Nanobody variants against a FeoA-like domain

The surface that the nanobody covers combines exposed strand backbone, a hydrophobic patch between helix and strand, and neighbouring loops, with arginines supplying positive charge. It belongs to a ferrous iron transporter FeoA-like domain-containing protein from Bacillota. All structures and outcomes below reflect a computed view of the interface, and none comes from an experiment.

Target sequence: MSIDGGCLSLISLSDVSTGAYCHIAAVELEGLLRRRILDLGMIPGTLVKCVRRSAAGDPIAFAVRGSTIALRNEDARCIKVYPTN

Starting nanobody sequence: AVQLQASGGGFVQPGGSLRLSCAASGFTVSSYNMGWFRQAPGKEREFVSAIWGSDGFPYYADSVKGRFTISRDNSKNTVYLQMNSLRAEDTATYYCARGRPGAIFVISDASDYDVWGQGTQVTVSS

Computed backbone of the complex, before any changes:
């Protein structure tokens, strides 16, 4: 949620277009999956690129700190990001 | 029994080429992400390349982009690594591996691969 002329729009990581960049805002996953995501460096402020989607749209590949990480759509939906134009 | 058999290594001069093969048995390669890793003596195993199972999309470590090409032949249940413009720093034992199915898959993380082939030695020297 953002307000005013300097507003930041939050979207889910699952909604980032192929080839687009974003910055992690919040990781709303829980348990071991959350720990794994945070250990990979997907923490607030981290730059992430959506590298590609399979033809079915799931899973989605993201570039993070020099690694390529594939996430299911349902898991990516639980990660909030600020899109970067 | 699920097995991977890597082959095609050898001695080659700098600038030369080799093609590694990874023949799979007991599972279908196109159902899994498949990868190549390498390990030089005294170093940790490092990611080289992977091929996405569902659509065959290739991924490469920065150090090999433009020189190595991963591919597969589903009719032979085999993954290949074409290595061109080889350098001394490419000297290593090369391992092929099968990606673990799951919610998260880190393409470059060896711990996300659950079946490993025996290595094939690649030696690049002048």
């Amino acid at each position: 949620m953002s307000i005013d002329g300097g507003c930041l729009s939050l979207i889910s990581l699952s909604d980032v277009s192929t080839g687009a960049y974003c910055h992690i805002a919040a990781v709303e996953l829980e348990g071991l999956l959350r720990r794994r995501i945070l250990d990979l460096g997907m923490i607030p402020g981290t730059l992430v690129k959506c590298v590609r989607r399979s033809a079915a749209g799931d899973p989605i590949a993201f570039a993070v700190r020099g690694s390529t990480i594939a996430l299911r759509n349902e898991d990516a939906r639980c990660i909030k990001v600020y899109p970067t134009n | 029994a699920v097995q991977l058999q890597a082959s095609g290594g050898g001695f080659v001069q700098p600038g030369g080429s080799l093609r590694l093969s990874c023949a799979a048995s007991g599972f279908t390669v196109s159902s899994y992400n498949m990868g190549w890793f390498r390990q030089a003596p005294g170093k940790e195993r490092e990611f080289v390349s992977a091929i996405w199972g569902s659509d065959g999309f290739p991924y490469y470590a920065d150090s090999v982009k433009g020189r190595f090409t991963i591919s597969r032949d589903n009719s032979k249940n085999t993954v290949y690594l074409q290595m061109n413009s080889l350098r001394a720093e490419d000297t290593a034992t090369y391992y092929c591996a099968r990606g673990r199915p799951g919610a998260i898959f880190v393409i470059s993380d060896a711990s996300d691969y659950d079946v490993w082939g025996q290595g094939t030695q690649v030696t690049v020297s002048s």

Residues are numbered sequentially along each chain, without an antibody numbering scheme. In the starting design, CDR3 lies along a target strand, where binder F105 and I107 form backbone hydrogen bonds with target A70 and T68. Binder I104 and V106 cover the hydrophobic patch, while D109 and D112 pair with target R36. In CDR2, binder D55, F57 and Y59 gather around target R52. Each round alters the template, meaning the best design so far, and is judged against it.

1. The substitution I107->Y leaves predicted binding about the same. Like isoleucine, the tyrosine in CDR3 rests against target T68 and forms a backbone hydrogen bond with it. Binder W52 also picks up contacts with target R52 and A61, to no evident advantage. The position seems to have room for a large ring, but the template keeps I107.

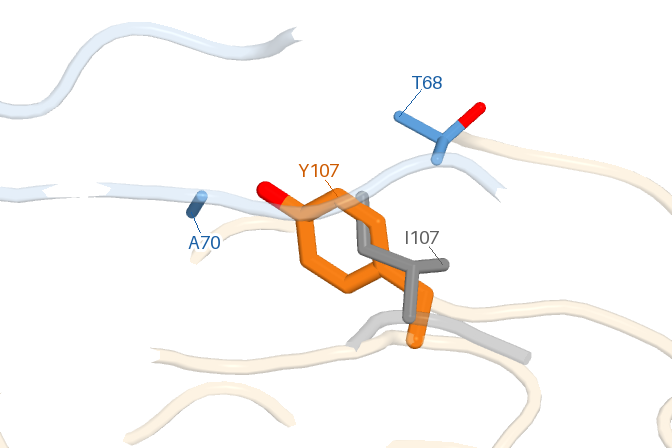
Binder I107->Y is shown beside target T68 and A70, with the old side chain gray, the new one orange and target residues blue. These views use one predicted model apiece and draw its polar contacts as dashes; the text counts only contacts that most of the models share.

2. With A103->I, the nanobody is expected to be a weaker binder. The CDR3 alanine only grazes target L33, A70, L71, R72 and D75, and the isoleucine variant cannot be placed reliably on the target. A branched hydrocarbon may be a poor neighbour for the charged R72 and D75. The substitution is set aside.

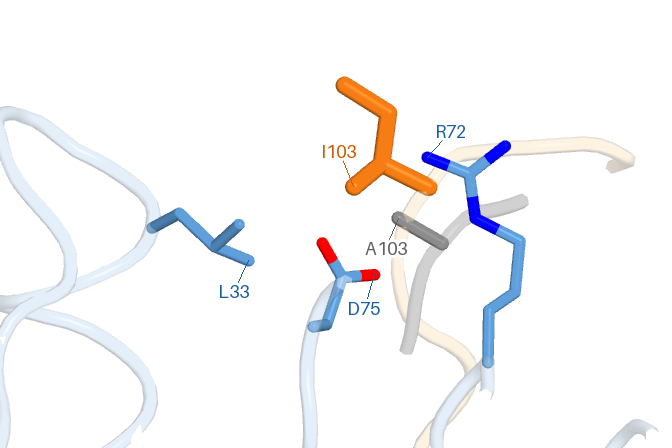
Binder A103->I is shown with target L33, R72 and D75.

3. Together, I104->G and S108->K give a predicted loss. In the template's CDR3, I104 nestles among target L33, R36, I37 and L71, and S108 hydrogen bonds to target S67. The variant has no dependable bound structure. Glycine presumably leaves the hydrophobic patch uncovered, and lysine brings positive charge toward a surface that already carries arginines. Either could be responsible, and neither is kept.

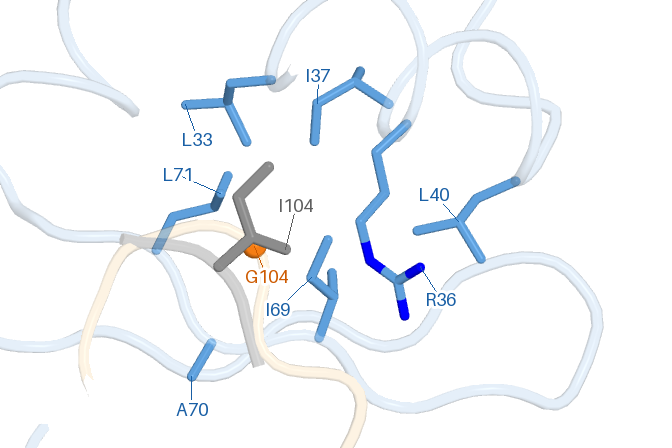
Binder I104->G is shown among target residues including L33, R36, I37 and L71.

4. A predicted loss follows from Y59->R with D109->A. Binder Y59, in CDR2, hydrogen bonds to target R52 and leans on T68, while binder D109, in CDR3, forms a salt bridge with target R36. How the variant would sit is uncertain. Both substitutions make the binder more positive near a target arginine, a plausible cost that this round cannot divide between them. The template stands.

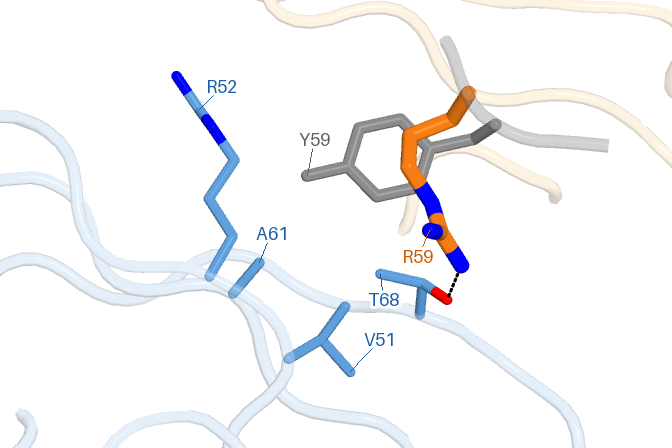
Binder Y59->R is shown with target V51, R52, A61 and T68.

5. The A103->F variant is expected to bind more weakly. The light contacts of alanine give way to a complex too uncertain to interpret. Since isoleucine fares similarly, bulky hydrophobic groups appear ill suited to the space near target R72 and D75. Alanine stays.

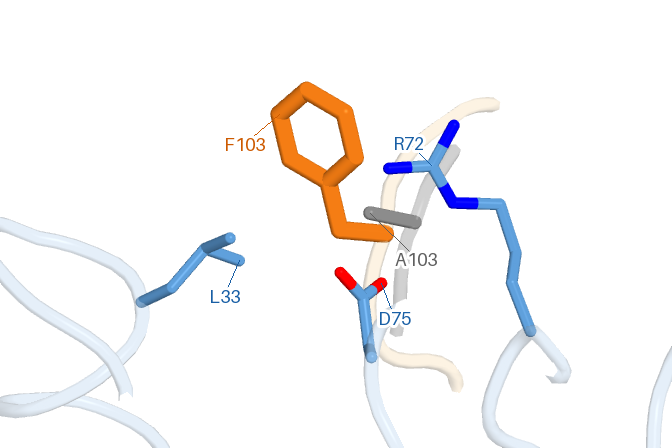
Binder A103->F is shown beside target L33, R72 and D75.

6. Making F105->R in CDR3 brings a predicted loss. Binder F105 holds target A70 through a hydrogen bond between backbones, and with arginine no convincing binding arrangement emerges. Arginine could in principle make the same bond, so that contact does not explain the result. Added positive charge or a change in loop shape might. The template retains F105.

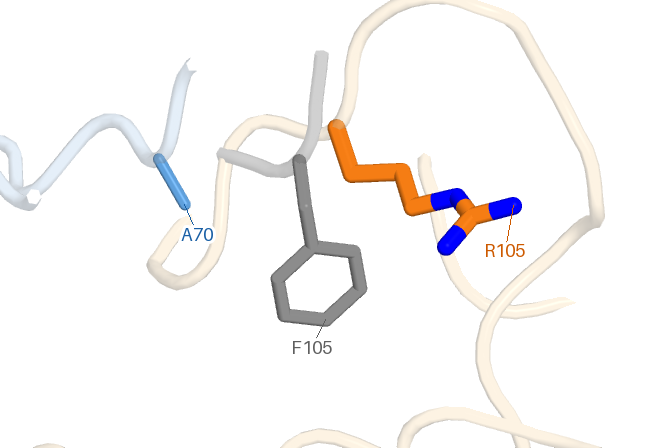
Binder F105->R is shown next to target A70.

7. The substitution D55->G is expected to yield a weaker binder. The CDR2 aspartate forms a salt bridge with target R52, and the glycine variant has no well-defined position on the target. Losing the charge pair is the simplest explanation, although glycine may also loosen the loop. D55 remains.

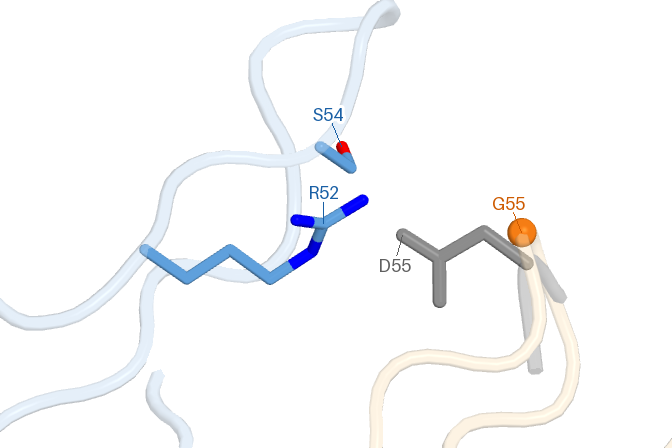
Binder D55->G is shown with target R52 and S54.

8. For F57->E, the outcome is a predicted loss. The CDR2 phenylalanine lies against target R52, whereas the glutamate variant cannot be modelled in place with confidence. An acid near an arginine looks attractive, but the flat guanidinium group also interacts well with aromatic rings. This position probably benefits more from a ring than from a charge, and the template is unchanged.

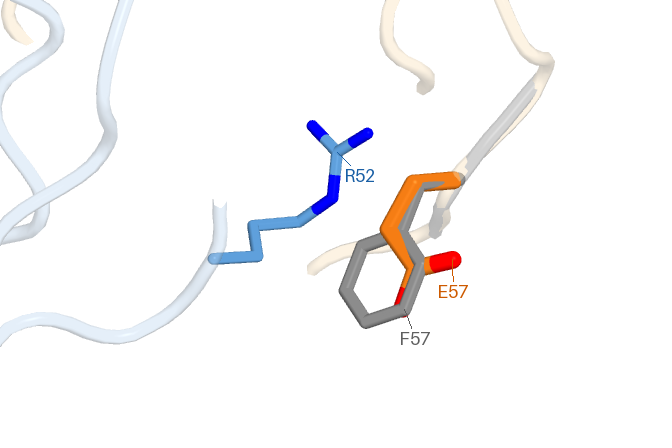
Binder F57->E is shown near target R52, with the variant laid onto the earlier design's pose.

9. With A103->Q, predicted binding is essentially unchanged. Where alanine only brushes the surface, glutamine reaches target D75, lies against it and forms a hydrogen bond. Size alone is therefore unlikely to explain the results with isoleucine and phenylalanine: a longer side chain seems acceptable if it is flexible and polar. The new bond brings no clear benefit, so the template keeps alanine.

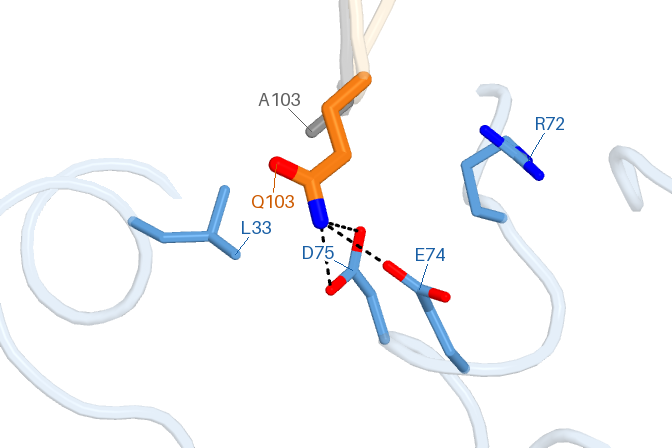
Binder A103->Q is shown with target L33, R72, E74 and D75.

10. Combining D109->Q and D112->S produces a predicted loss. Both CDR3 aspartates form salt bridges with target R36, and the variant with neutral replacements finds no reliable placement. This suggests that R36 needs an acidic partner, without showing which aspartate matters more. Neither substitution is carried forward.

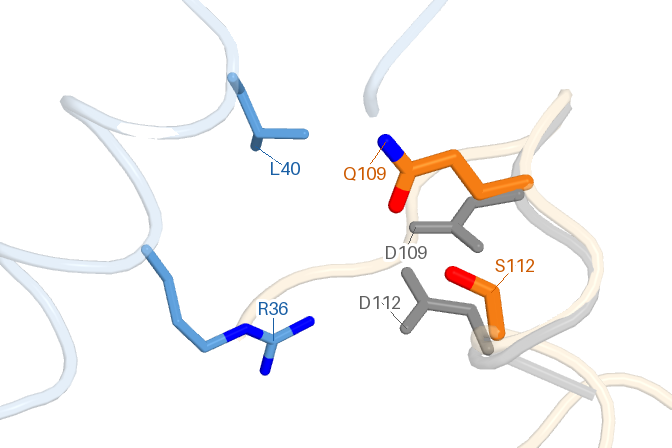
Binder D109->Q and D112->S are shown with target R36 and L40.

11. A nanobody carrying F57->Q and I104->V is expected to be a weaker binder. It gives up the ring beside target R52 and shortens the side chain that meets target L33, R36, I37 and L71. Its own contacts cannot be assigned with confidence. Poorer packing at either site could account for the result, and the template stays as it is.

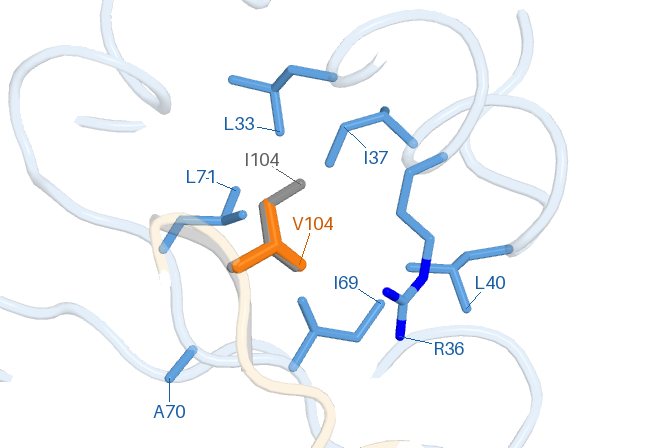
Binder I104->V is shown among target residues including L33, R36, I37 and L71.

12. The substitution S108->N gives a large predicted gain. Serine at this CDR3 position hydrogen bonds to target S67, whereas asparagine bonds to the backbone of target G66 and T68. Its longer amide side chain can both donate and accept hydrogen bonds, which probably secures CDR3 where the target's loop runs into the strand. N108 enters the template.

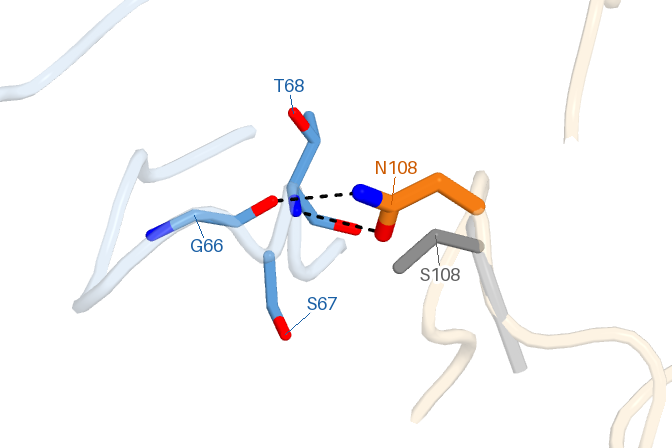
Binder S108->N is shown with target G66, S67 and T68.

13. Introducing I104->L and F105->I makes little difference to predicted binding. Leucine keeps the contacts with target L33, R36, I37 and L71, extends to L40 and I69, and adds a backbone hydrogen bond to R36. Binder I105 preserves the backbone bond to target A70. Elsewhere, binder Y59 settles against target R52, while binder A103 loses its packing against target R72. These hydrophobic replacements appear to be tolerated, but their extra contacts do not improve the design and they are not kept.

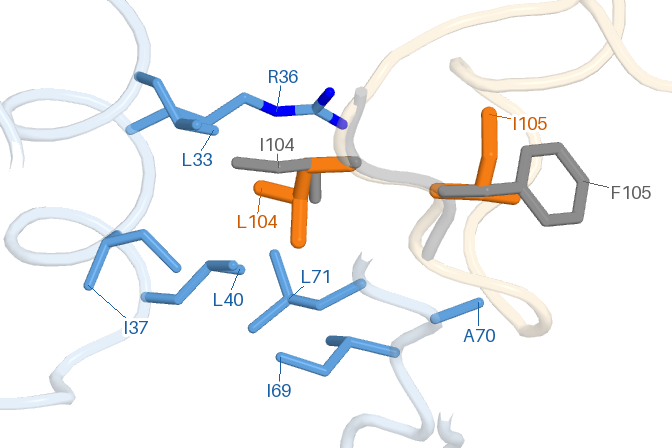
Binder I104->L and F105->I are shown with target L33, R36, I37, L40, I69, A70 and L71.

14. With F57->Y and D112->E, the design is expected to be a stronger binder. Tyrosine lies against target R52 as phenylalanine does, and glutamate maintains the salt bridge to target R36. Binder Y59 also gains close contact with target R52. Each substitution conserves the existing chemistry while adding a hydroxyl or extra reach, which may refine the fit. Their contributions cannot be separated, and both join the template.

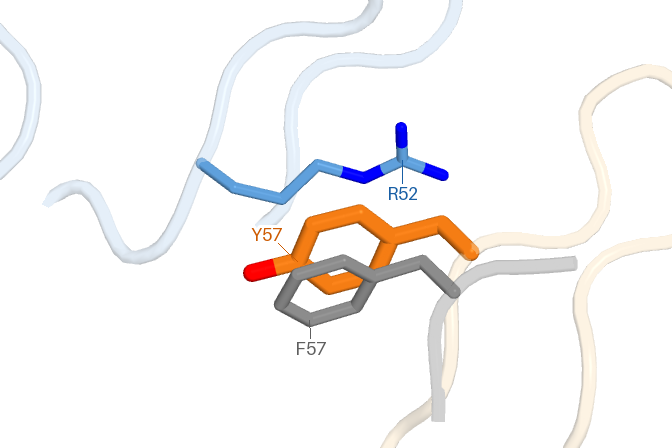
Binder F57->Y is shown beside target R52.

15. A large predicted loss accompanies I107->H. Isoleucine touches target T68 and pairs with its backbone, but the histidine variant has no trustworthy bound arrangement. Tyrosine is tolerated here in round 1, albeit on an earlier template, so ring bulk is an unlikely cause. Histidine may be too polar for this place along the strand. I107 is retained.

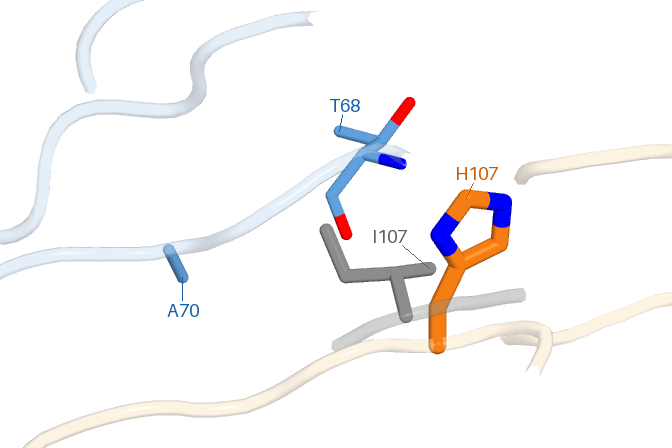
Binder I107->H is shown with target T68 and A70.

16. The CDR2 substitution W52->E results in a predicted gain. Tryptophan covers target P59 and A70. Glutamate still touches P59, gives up A70, and lies along target R52, with which it forms a salt bridge. Binder D55 also acquires a hydrogen bond to target S54. In contrast to position 57, this position seems to put an acid at a useful distance and angle from the arginine. E52 passes into the template.

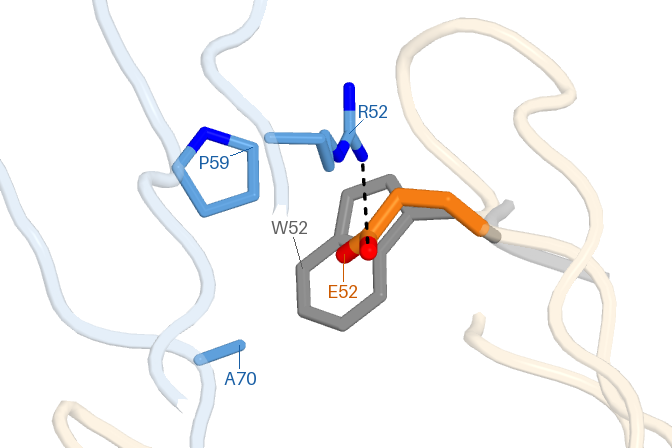
Binder W52->E is shown with target R52, P59 and A70.

17. Pairing E52->W with N108->D is expected to make a much weaker binder. Tryptophan returns to target P59 and A70 at the cost of the salt bridge to R52. Aspartate still touches target S67 but lacks asparagine's hydrogen bonds to the G66 and T68 backbone, probably because a carboxylate cannot donate them. Binder D55 also loses its bond to target S54, and binder Y59 its contact with target A61. The loss seems greater than undoing round 16 would explain, which suggests that both substitutions contribute. Neither is adopted.

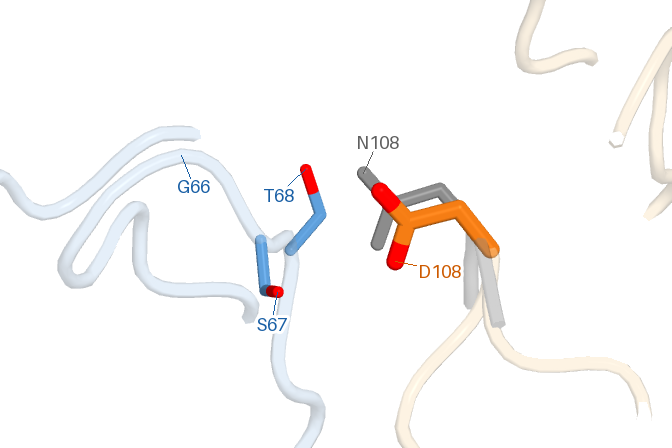
Binder N108->D is shown with target G66, S67 and T68.

The best design of the series is the template from round 16, which carries W52->E, F57->Y, S108->N and D112->E. Its interface is modelled with confidence, and it is expected to be a much stronger binder than the starting nanobody.

Final nanobody sequence: AVQLQASGGGFVQPGGSLRLSCAASGFTVSSYNMGWFRQAPGKEREFVSAIEGSDGYPYYADSVKGRFTISRDNSKNTVYLQMNSLRAEDTATYYCARGRPGAIFVINDASEYDVWGQGTQVTVSS

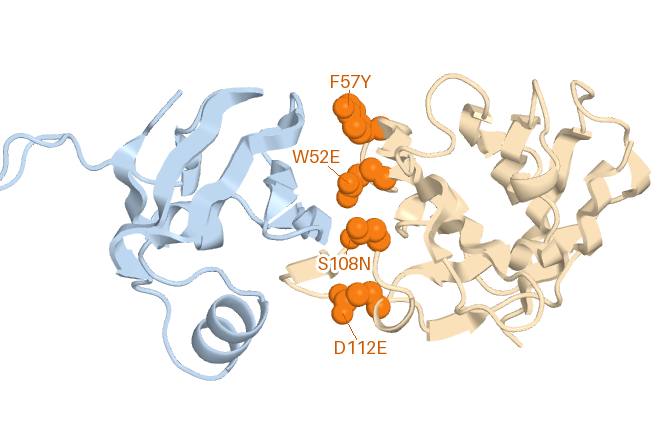
The whole final complex is shown with the target pale blue, the binder pale orange and the side chains that differ from the start as orange spheres.

Against this target, the predictions favor a CDR3 that pairs with the exposed strand, using the backbone of binder positions 105 and 107 to hold target A70 and T68. Largely hydrophobic side chains suit both positions, whereas arginine at 105 and histidine at 107 are disfavored. Binder position 104 is well served by isoleucine or leucine against target L33, R36, I37 and L71, with binder V106 covering target L40 and I69. The clearest single preference is for asparagine at binder position 108, whose amide reaches the backbone of target G66 and T68 in a way that aspartate does not reproduce. Binder position 103 accepts a small or flexible polar residue, and bulky hydrophobic ones are best avoided there.

The predictions also favor giving the target's arginines suitable partners. Target R52 is best surrounded by acids at binder positions 52 and 55 and aromatic rings at 57 and 59, and trading the ring at 57 for another acid is a predicted loss. Target R36 appears to need a nearby acid, which binder E112 supplies in the final design. Variants that strip away these acids or add positive charge at the interface are expected to bind more weakly.